# Tuning a nanobody against an L-PSP endoribonuclease

The target is endoribonuclease L-PSP from Geoglobus acetivorans. The site is a patch of helices and loops that the starting binder, a nanobody, meets with its CDRs and part of its framework.

Target sequence: MKRINSEDVPKAGPYSHAVEAGKLIFLSGQIPPDDVKNAEFEEKVEKTLKNVGKILASAGADFSQVVKVTVYLRDVSKFGRFNEIYRQYFPHEPARSVVEVSALPKDAELMIEVIALKED

Starting nanobody: QVQLVESGGGLVQAEGSLRLSCLVSGDISSKYILGWYRQAPGKQREFVARILANGDTAYADSVRGRFTISKDNSKKTLYLQMGSLQPEDTAVYYCRLVTKDRYWGQGTQVTVSS

Predicted structure:
């Protein structure tokens, strides 16, 4: 089991950005960074996905190796707006779940977690 | 129908530079990931860099700051500008396209001598 942390993504707690186990890479859920907390929903989605991308790169992977995405939204009525950004990062259409939740850490509007394959 | 053809590999001395090209032919989706991977003898193929259709880029830690990925949509060509090359960069470099399907080029050899 290998622990992976990107120098470019904040880490504020007792977790790794990602853990590699066998061929699978498990990423901790990412929320919008603090510098966009007052931005439009779309910018929050984009910056969250960019941080996912930085963690993937530190794990020697990219978005094309993602096989499962789980999306937590505070407001599921924004699902369509989420998809407009999301599709740019996942042209290979990995498995996905999207759920509405009552709360997220730091009052975040969304959280994204992914599972990737180490070698494709 | 989609084909990827790499070119620009060769022998270069350490600290040198090289630019790889990958010509993408055929009809492709407007949503895609283009990238470079490499495989050294006796090692697994590893991620080098990728660029999304929207221009977003990312790099493996081992090449960040030395390599630059870019694309020219009008020429349907993906580039990898490699600077400050070291012997450990010696590998076959592969172009990769991901849409709903995955496509690989045949590879181009880069050899960095000390």
């Amino acid at each position: 089991m290998k622990r992976i942390n990107s120098e470019d993504v904040p880490k504020a707690g007792p977790y790794s950005h990602a853990v590699e186990a066998g061929k699978l890479i498990f990423l901790s859920g990412q929320i919008p960074p603090d510098d966009v907390k007052n931005a439009e929903f779309e910018e929050k989605v984009e910056k969250t996905l960019k941080n996912v991308g930085k963690i993937l790169a530190s794990a020697g992977a990219d978005f094309s190796q993602v096989v499962k995405v789980t999306v937590y939204l505070r407001d599921v009525s924004k699902f369509g707006r989420f998809n407009e950004i999301y599709r740019q990062y996942f042209p290979h259409e990995p498995a996905r779940s999207v759920v509405e939740v009552s709360a997220l850490p730091k009052d975040a509007e969304l959280m994204i977690e992914v599972i990737a394959l180490k070698e494709d | 129908q989609v084909q990827l053809v790499e070119s620009g590999g060769g022998l270069v001395q350490a600290e040198g530079s090289l630019r790889l090209s990958c010509l993408v032919s055929g009809d492709i989706s407007s949503k895609y990931i283009l990238g470079w991977y490499r495989q050294a003898p006796g090692k697994q193929r590893e991620f080098v860099a990728r660029i999304l259709a929207n221009g977003d880029t990312a790099y493996a830690d081992s090449v960040r700051g030395r390599f630059t990925i870019s694309k020219d949509n009008s020429k349907k060509t993906l580039y990898l500008q490699m600077g400050s090359l070291q012997p450990e960069d010696t590998a076959v470099y592969y172009c990769r396209l991901v849409t709903k399907d995955r496509y690989w080029g045949q590879g181009t050899q880069v050899t960095v001598s000390s």

Residues are numbered sequentially along each chain, without an antibody scheme. Every structure and binding effect here comes from a prediction model, not a laboratory test.

The nanobody's framework and CDR2 initially cover the target's Asp62 to Gln65, while CDR1 and CDR2 reach Arg87 to Pro91, and CDR3 meets Ser64, His92 and Glu93. Each mutant is built on and compared with the best design so far, called the parent.

## 1. S29P/K100R

Benchmarked against the parent, S29P/K100R ranks about equally for predicted binding. In CDR3, Arg100 keeps Lys100's salt bridge to the target's Glu93, so either positive side chain seems to serve. Neither serine nor proline at CDR1 position 29 holds a steady contact. The parent stays.

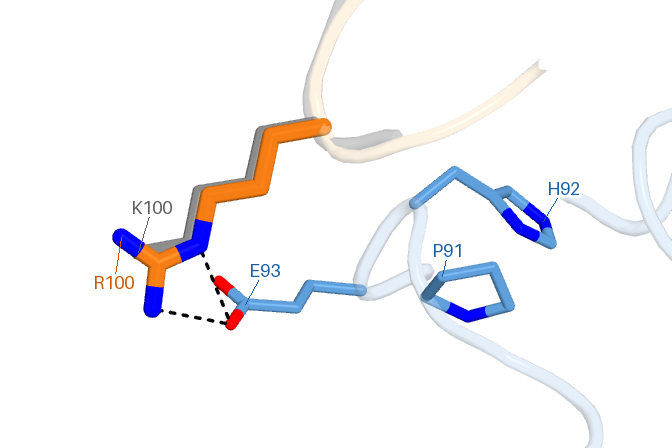
K100R near the target's Pro91, His92 and Glu93, with the old side chain gray, the new one orange and target residues blue. Dashes in these pictures mark polar contacts in a single prediction; a bond that most other predictions lack is treated as absent in the text.

## 2. K31P/N54L/R102A

The K31P/N54L/R102A mutant gains predicted affinity and becomes the parent. Pro31 keeps the lysine's contacts with the target's Arg87 and Gln88 and adds Pro91. In CDR2, Leu54 rests against Gln88 where asparagine made a hydrogen bond, and the binder's Ser30 now bonds to that glutamine. Ala102 gives up a hydrogen bond to the target's Ser64 backbone. Added nonpolar contact may outweigh that loss, but no single mutation can be credited.

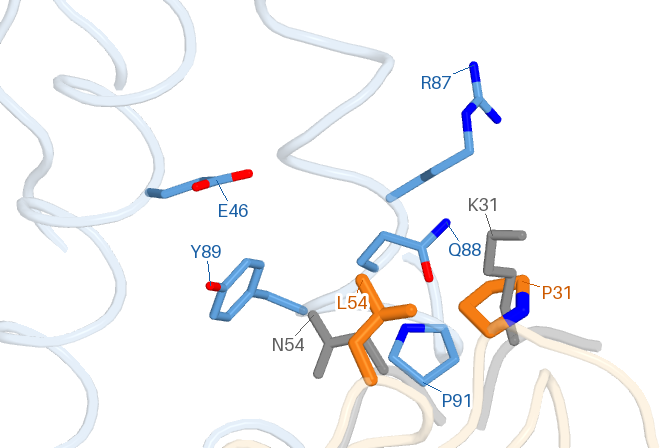
K31P and N54L with the target's Arg87, Gln88, Tyr89 and Pro91.

## 3. A58G/A102R

After A58G/A102R, the binder is predicted to bind tighter, and both mutations carry forward. The restored Arg102 recovers its hydrogen bond to the target's Ser64 backbone, a plausible source of the gain. However, Gly58 also drops a faint contact with the target's Ala57, and the binder's Asp56 gains a hydrogen bond to Tyr89, so the cause is not isolated.

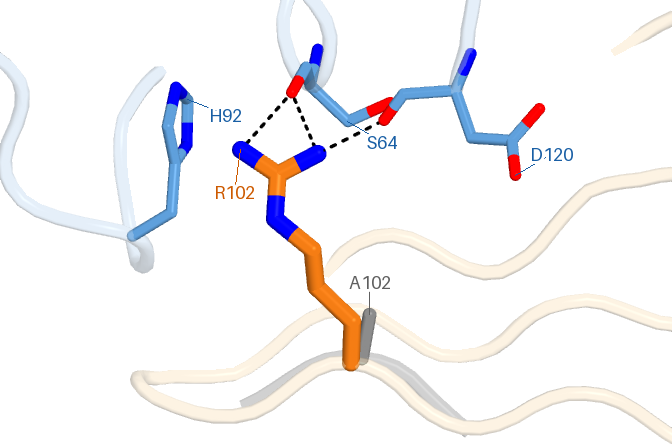
A102R with the target's Ser64, His92 and Asp120.

## 4. S30W/T99E

For S30W/T99E, computed affinity declines sharply. In the parent, Ser30 hydrogen-bonds to the target's Gln88, and Thr99 pairs backbone to backbone with His92. The mutant cannot be placed reliably, so its contacts are unknown. Tryptophan may crowd CDR1, or glutamate may unsettle CDR3 near the target's acidic Glu93.

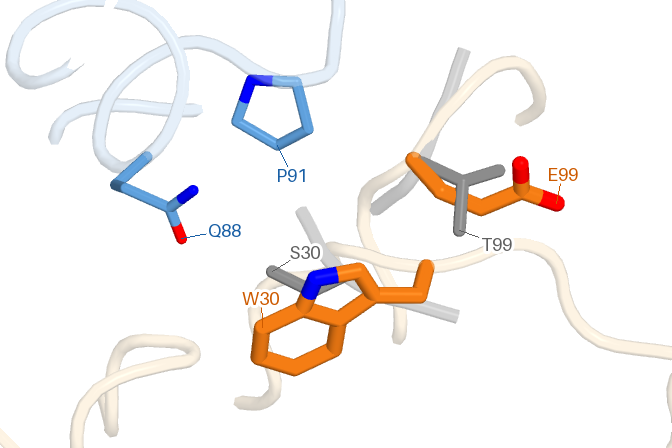
S30W and T99E laid onto the parent's pose, with the target's Gln88 and Pro91.

## 5. L52W/V98F

Next is L52W/V98F, which greatly diminishes predicted binding. The parent's Leu52 lies against the target's Tyr89, and Val98 sits between contacts with Ser64 and His92. Large aromatic rings may not fit in their place, but without a dependable model of the complex, neither can be singled out.

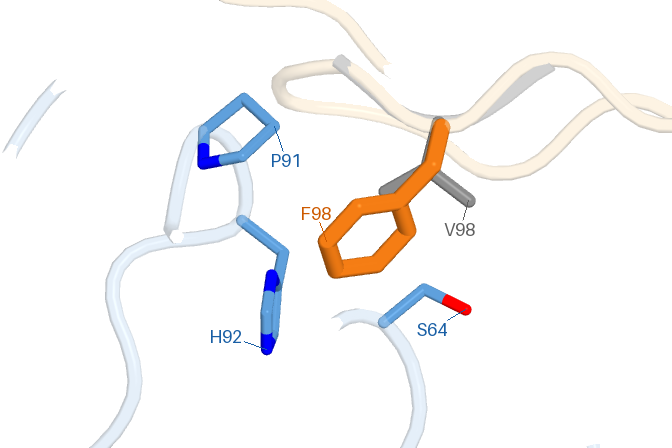
V98F laid onto the parent's pose, with the target's Ser64, Pro91 and His92.

## 6. L52Y/L54T/T99Y

Against the parent, L52Y/L54T/T99Y ranks far lower for predicted binding. It alters the residues touching the target's Tyr89, Gln88 and His92 all at once, and no trustworthy pose emerges. An aromatic at binder position 52 is again a suspect, though so is replacing Thr99.

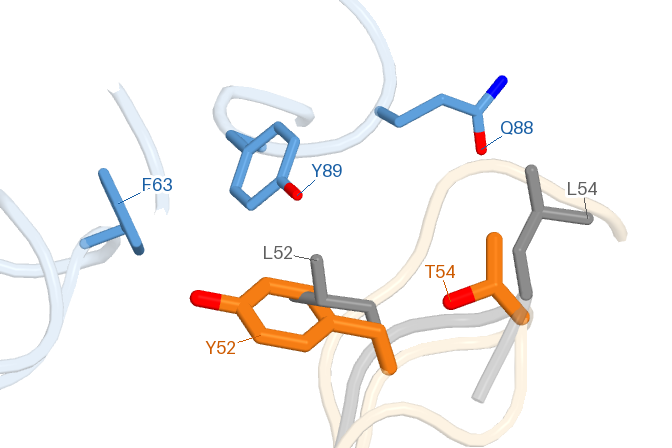
L52Y and L54T with the target's Phe63, Gln88 and Tyr89.

## 7. R50V/Y59F

The R50V/Y59F mutant loses predicted affinity. Arg50 in CDR2 spans the target's Asp62 and Phe63, whereas the short, uncharged valine reaches only Asp62. Framework hydrogen bonds also vanish, from Tyr37 to the target's Gln65 and from Asp61 to its Ser58. Position 59 just grazes the target's Ala57 either way, making the lost arginine the likelier cause.

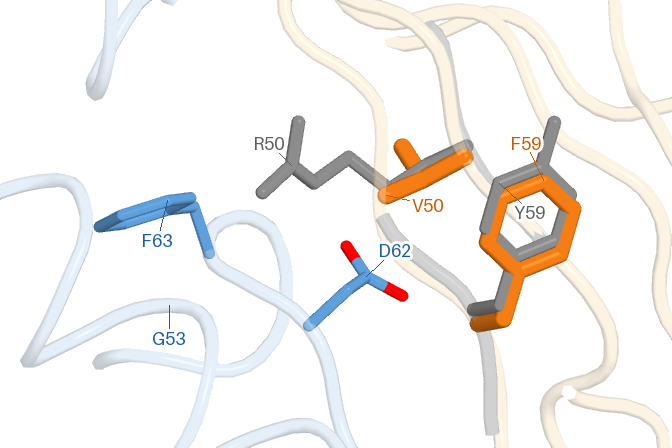
R50V and Y59F with the target's Gly53, Asp62 and Phe63.

## 8. R50L/D56Y

After R50L/D56Y, the binder is expected to bind more loosely. Like valine, Leu50 touches the target's Asp62 but misses Phe63. Tyr56 trades the aspartate's hydrogen bond to Tyr89 for packing against the target's Lys50 and Tyr89. Either mutation could hurt, though a greasy side chain seems a poor partner for Asp62.

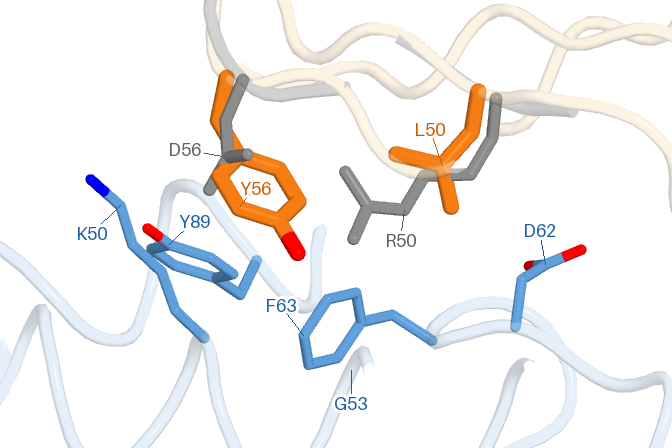
R50L and D56Y with the target's Lys50, Asp62, Phe63 and Tyr89.

## 9. L52G/R102Y

For L52G/R102Y, modelled affinity holds steady, and the parent stays. Gly52 abandons the target's Tyr89, while the binder's Asp56 shifts from bonding with that ring to leaning on it. Tyr102 keeps the hydrogen bond to the target's Ser64 backbone and adds packing with Ser64 and His92. A gain there may offset a loss at 52, or both changes may be minor.

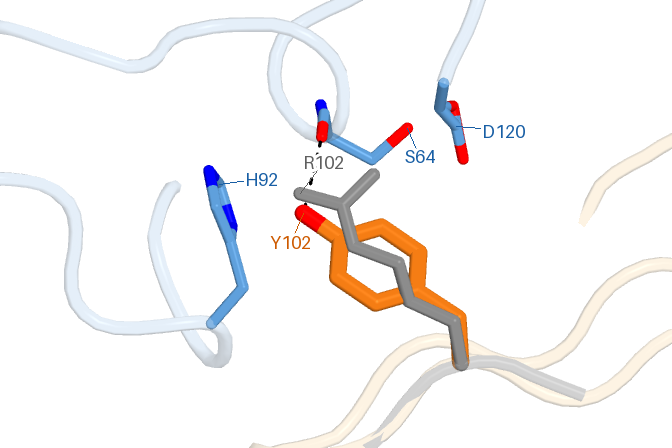
R102Y with the target's Ser64, His92 and Asp120.

## 10. P31N/L54N

With P31N/L54N, predicted binding is essentially unaffected. Asn31 only brushes the target's Arg87, Gln88 and Pro91, and the binder's Ser30 loses its hydrogen bond to Gln88, while Asn54 regains one. This glutamine appears to accept either polar or nonpolar partners. The parent is kept.

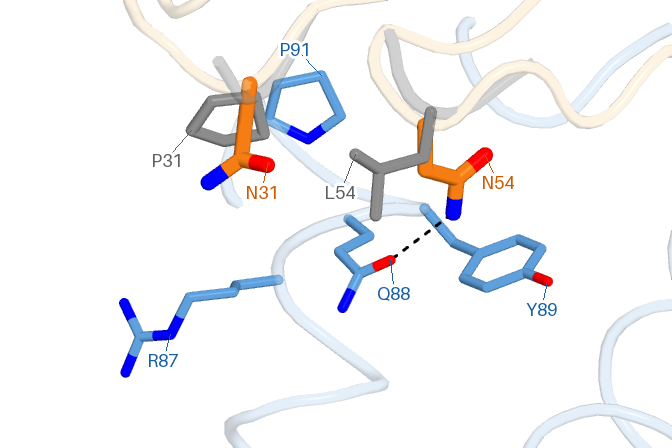
P31N and L54N with the target's Arg87, Gln88, Tyr89 and Pro91.

## 11. I33L/L52V/D56N

Benchmarked against the parent, I33L/L52V/D56N ranks about level for predicted binding and is not adopted. Leu33 in CDR1 keeps the isoleucine's contacts with the target's Phe63, Ser64 and Pro91 and adds Tyr89, which Val52 still touches. Asn56 hydrogen-bonds to both Tyr89 and the target's Glu46. Extra contacts need not mean a better design.

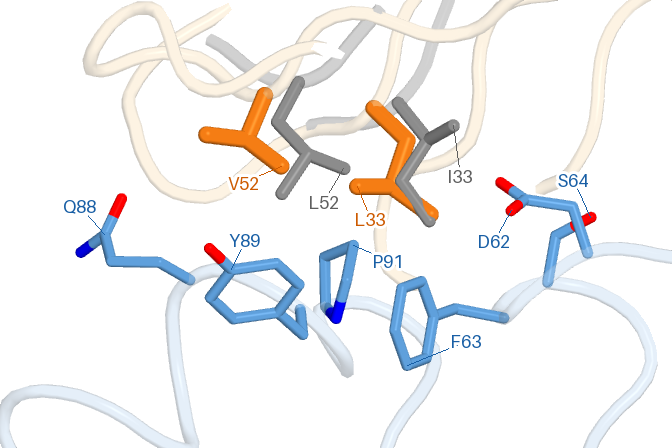
I33L and L52V with the target's Phe63, Ser64, Tyr89 and Pro91.

## 12. R50Y/V98L

The R50Y/V98L mutant loses computed affinity. Tyr50 retains contact with the target's Asp62 and Phe63, and Leu98 adds Pro91 to the valine's Ser64 and His92. The binder's Arg96 gains a salt bridge to Asp62, while Tyr37 loses its bond to Gln65. Reach alone may not replace arginine at 50, though the larger Leu98 could share the blame.

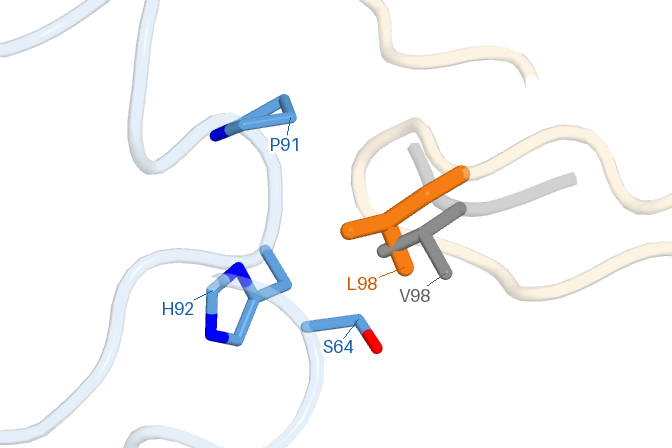
V98L with the target's Ser64, Pro91 and His92.

## 13. L52G/R102E

After L52G/R102E, the binder is predicted to bind more weakly. Gly52 again leaves the target's Tyr89, Asp56 loses its bond to that residue, and Glu102 makes no lasting contact. Only position 102 differs from L52G/R102Y, so glutamate fares worse there than tyrosine. It forfeits the Ser64 bond and His92 packing, and the target's nearby Asp120 may repel it.

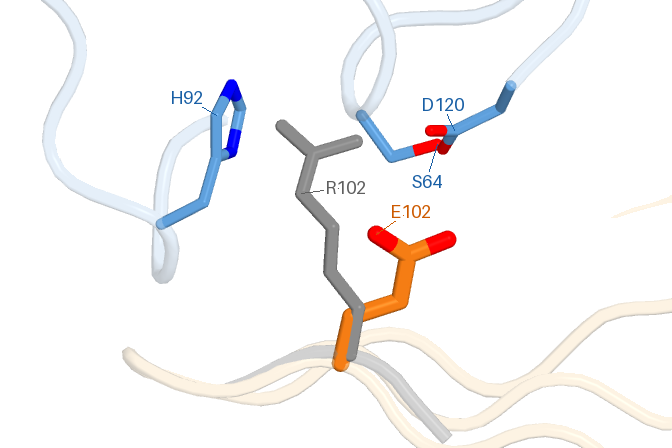
R102E with the target's Ser64, His92 and Asp120.

## 14. P31K/R102F

For P31K/R102F, predicted affinity stays about the same, as does the parent. Lys31 keeps only Arg87 of the proline's target partners, and the binder loses its Ser30 bond to Gln88 and Phe47 contact with Ala57. Phe102 cannot hydrogen-bond to the target's Ser64 through its side chain but rests on His92, suggesting that ring packing can stand in for the bond.

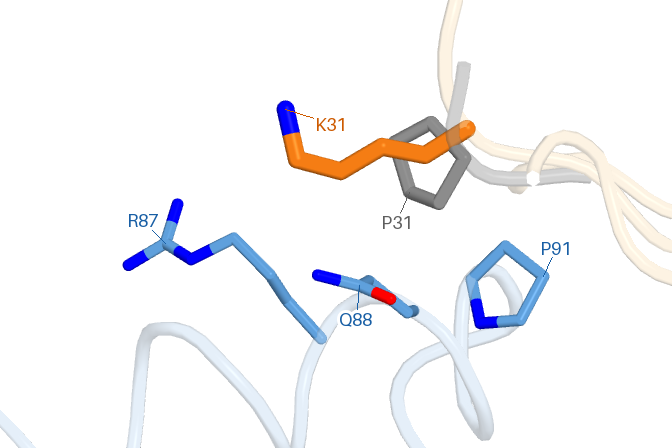
P31K with the target's Arg87, Gln88 and Pro91.

## 15. S30K/Y59H

Here S30K/Y59H leaves predicted binding much as it was and is set aside. Lys30 gives up the serine's hydrogen bond to the target's Gln88 and skims Arg87, while His59, like tyrosine, hardly meets Ala57. The binder's Asp56 also lets go of Tyr89. Neither hydrogen bond looks essential.

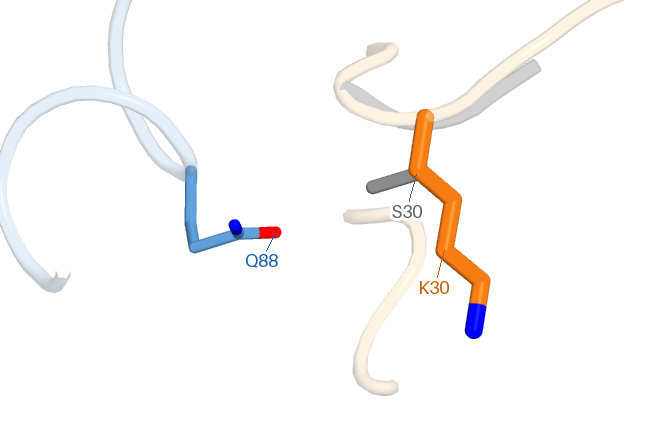
S30K with the target's Gln88.

## 16. D56K/D101N

Against the parent, D56K/D101N ranks higher for predicted binding and takes its place. Lys56 replaces a hydrogen bond to the target's Tyr89 with glancing contact to Tyr89 and Glu46. Position 101 in CDR3 has no steady contact before or after, and Phe47 slips off the target's Ala57. The contacts do not explain the gain. Removing two acids and adding a base may suit a site bearing Glu46, Asp62 and Glu93.

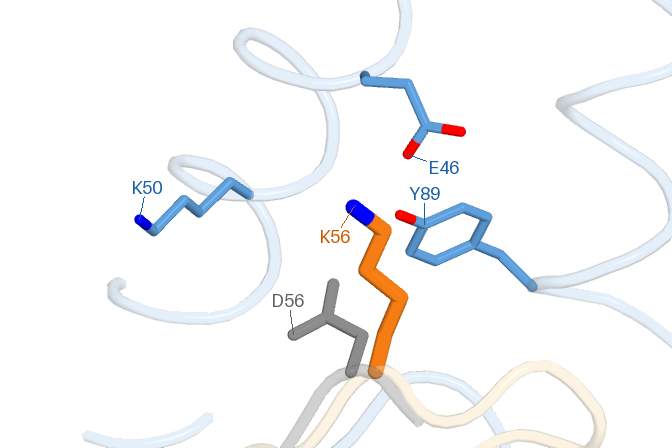
D56K with the target's Glu46, Lys50 and Tyr89.

## 17. P31G/R50K/L52I

The P31G/R50K/L52I mutant loses a great deal of predicted affinity and has no reliable pose. The current parent's Arg50 forms a salt bridge with the target's Asp62 and touches Phe63, and lysine keeps the charge but lacks arginine's flat, branched tip. Gly31 could also loosen CDR1 beside Arg87, Gln88 and Pro91, or Ile52 could sit differently on Tyr89. The effects cannot be separated.

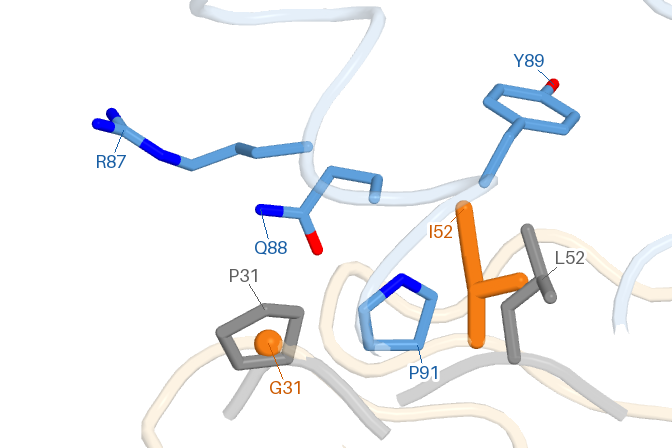
P31G and L52I with the target's Arg87, Gln88, Tyr89 and Pro91.

## What this target wants

The best design is mutant 16, which carries K31P/N54L/D56K/A58G/D101N relative to the start. It is predicted to bind far better than the starting nanobody, with a confidently modelled interface.

Final nanobody: QVQLVESGGGLVQAEGSLRLSCLVSGDISSPYILGWYRQAPGKQREFVARILALGKTGYADSVRGRFTISKDNSKKTLYLQMGSLQPEDTAVYYCRLVTKNRYWGQGTQVTVSS

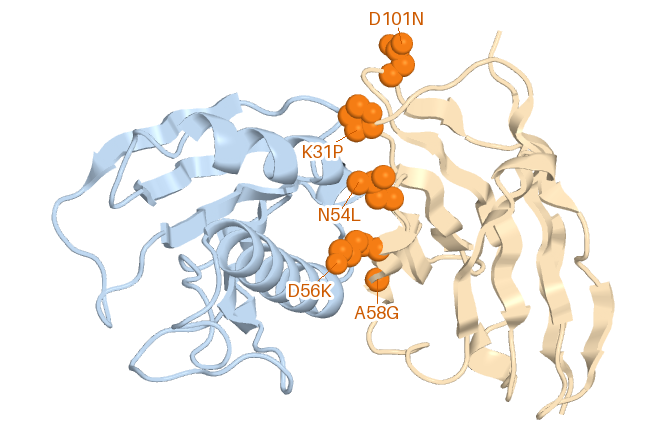
The final complex, with the target pale blue, the binder pale orange and side chains that differ from the start as orange spheres.

The predictions favor arginine at binder position 50, facing the target's Asp62 and Phe63. Every mutant replacing it fares worse, although each carries another mutation too. Framework residues Tyr37, Phe47 and Asp61 support this region, meeting the target between Ser58 and Gln65.

In CDR3, the models favor compact Val98 against the target's Ser64 and His92, Thr99 pairing with the His92 backbone, and a positive residue at 100 for Glu93. Position 102 accepts arginine or an aromatic ring.

Around the target's Arg87 to Pro91, modest nonpolar side chains suit binder positions 31, 33, 52 and 54, though 31 and 54 also tolerate polar ones. Lys56 and Asn101 are favored as a pair over the original aspartates.

The predictions argue against glutamate at 102. They also urge caution with bulky aromatics at 30, 52 and 98 and with replacing Thr99, all of which appear only in combinations that fare much worse.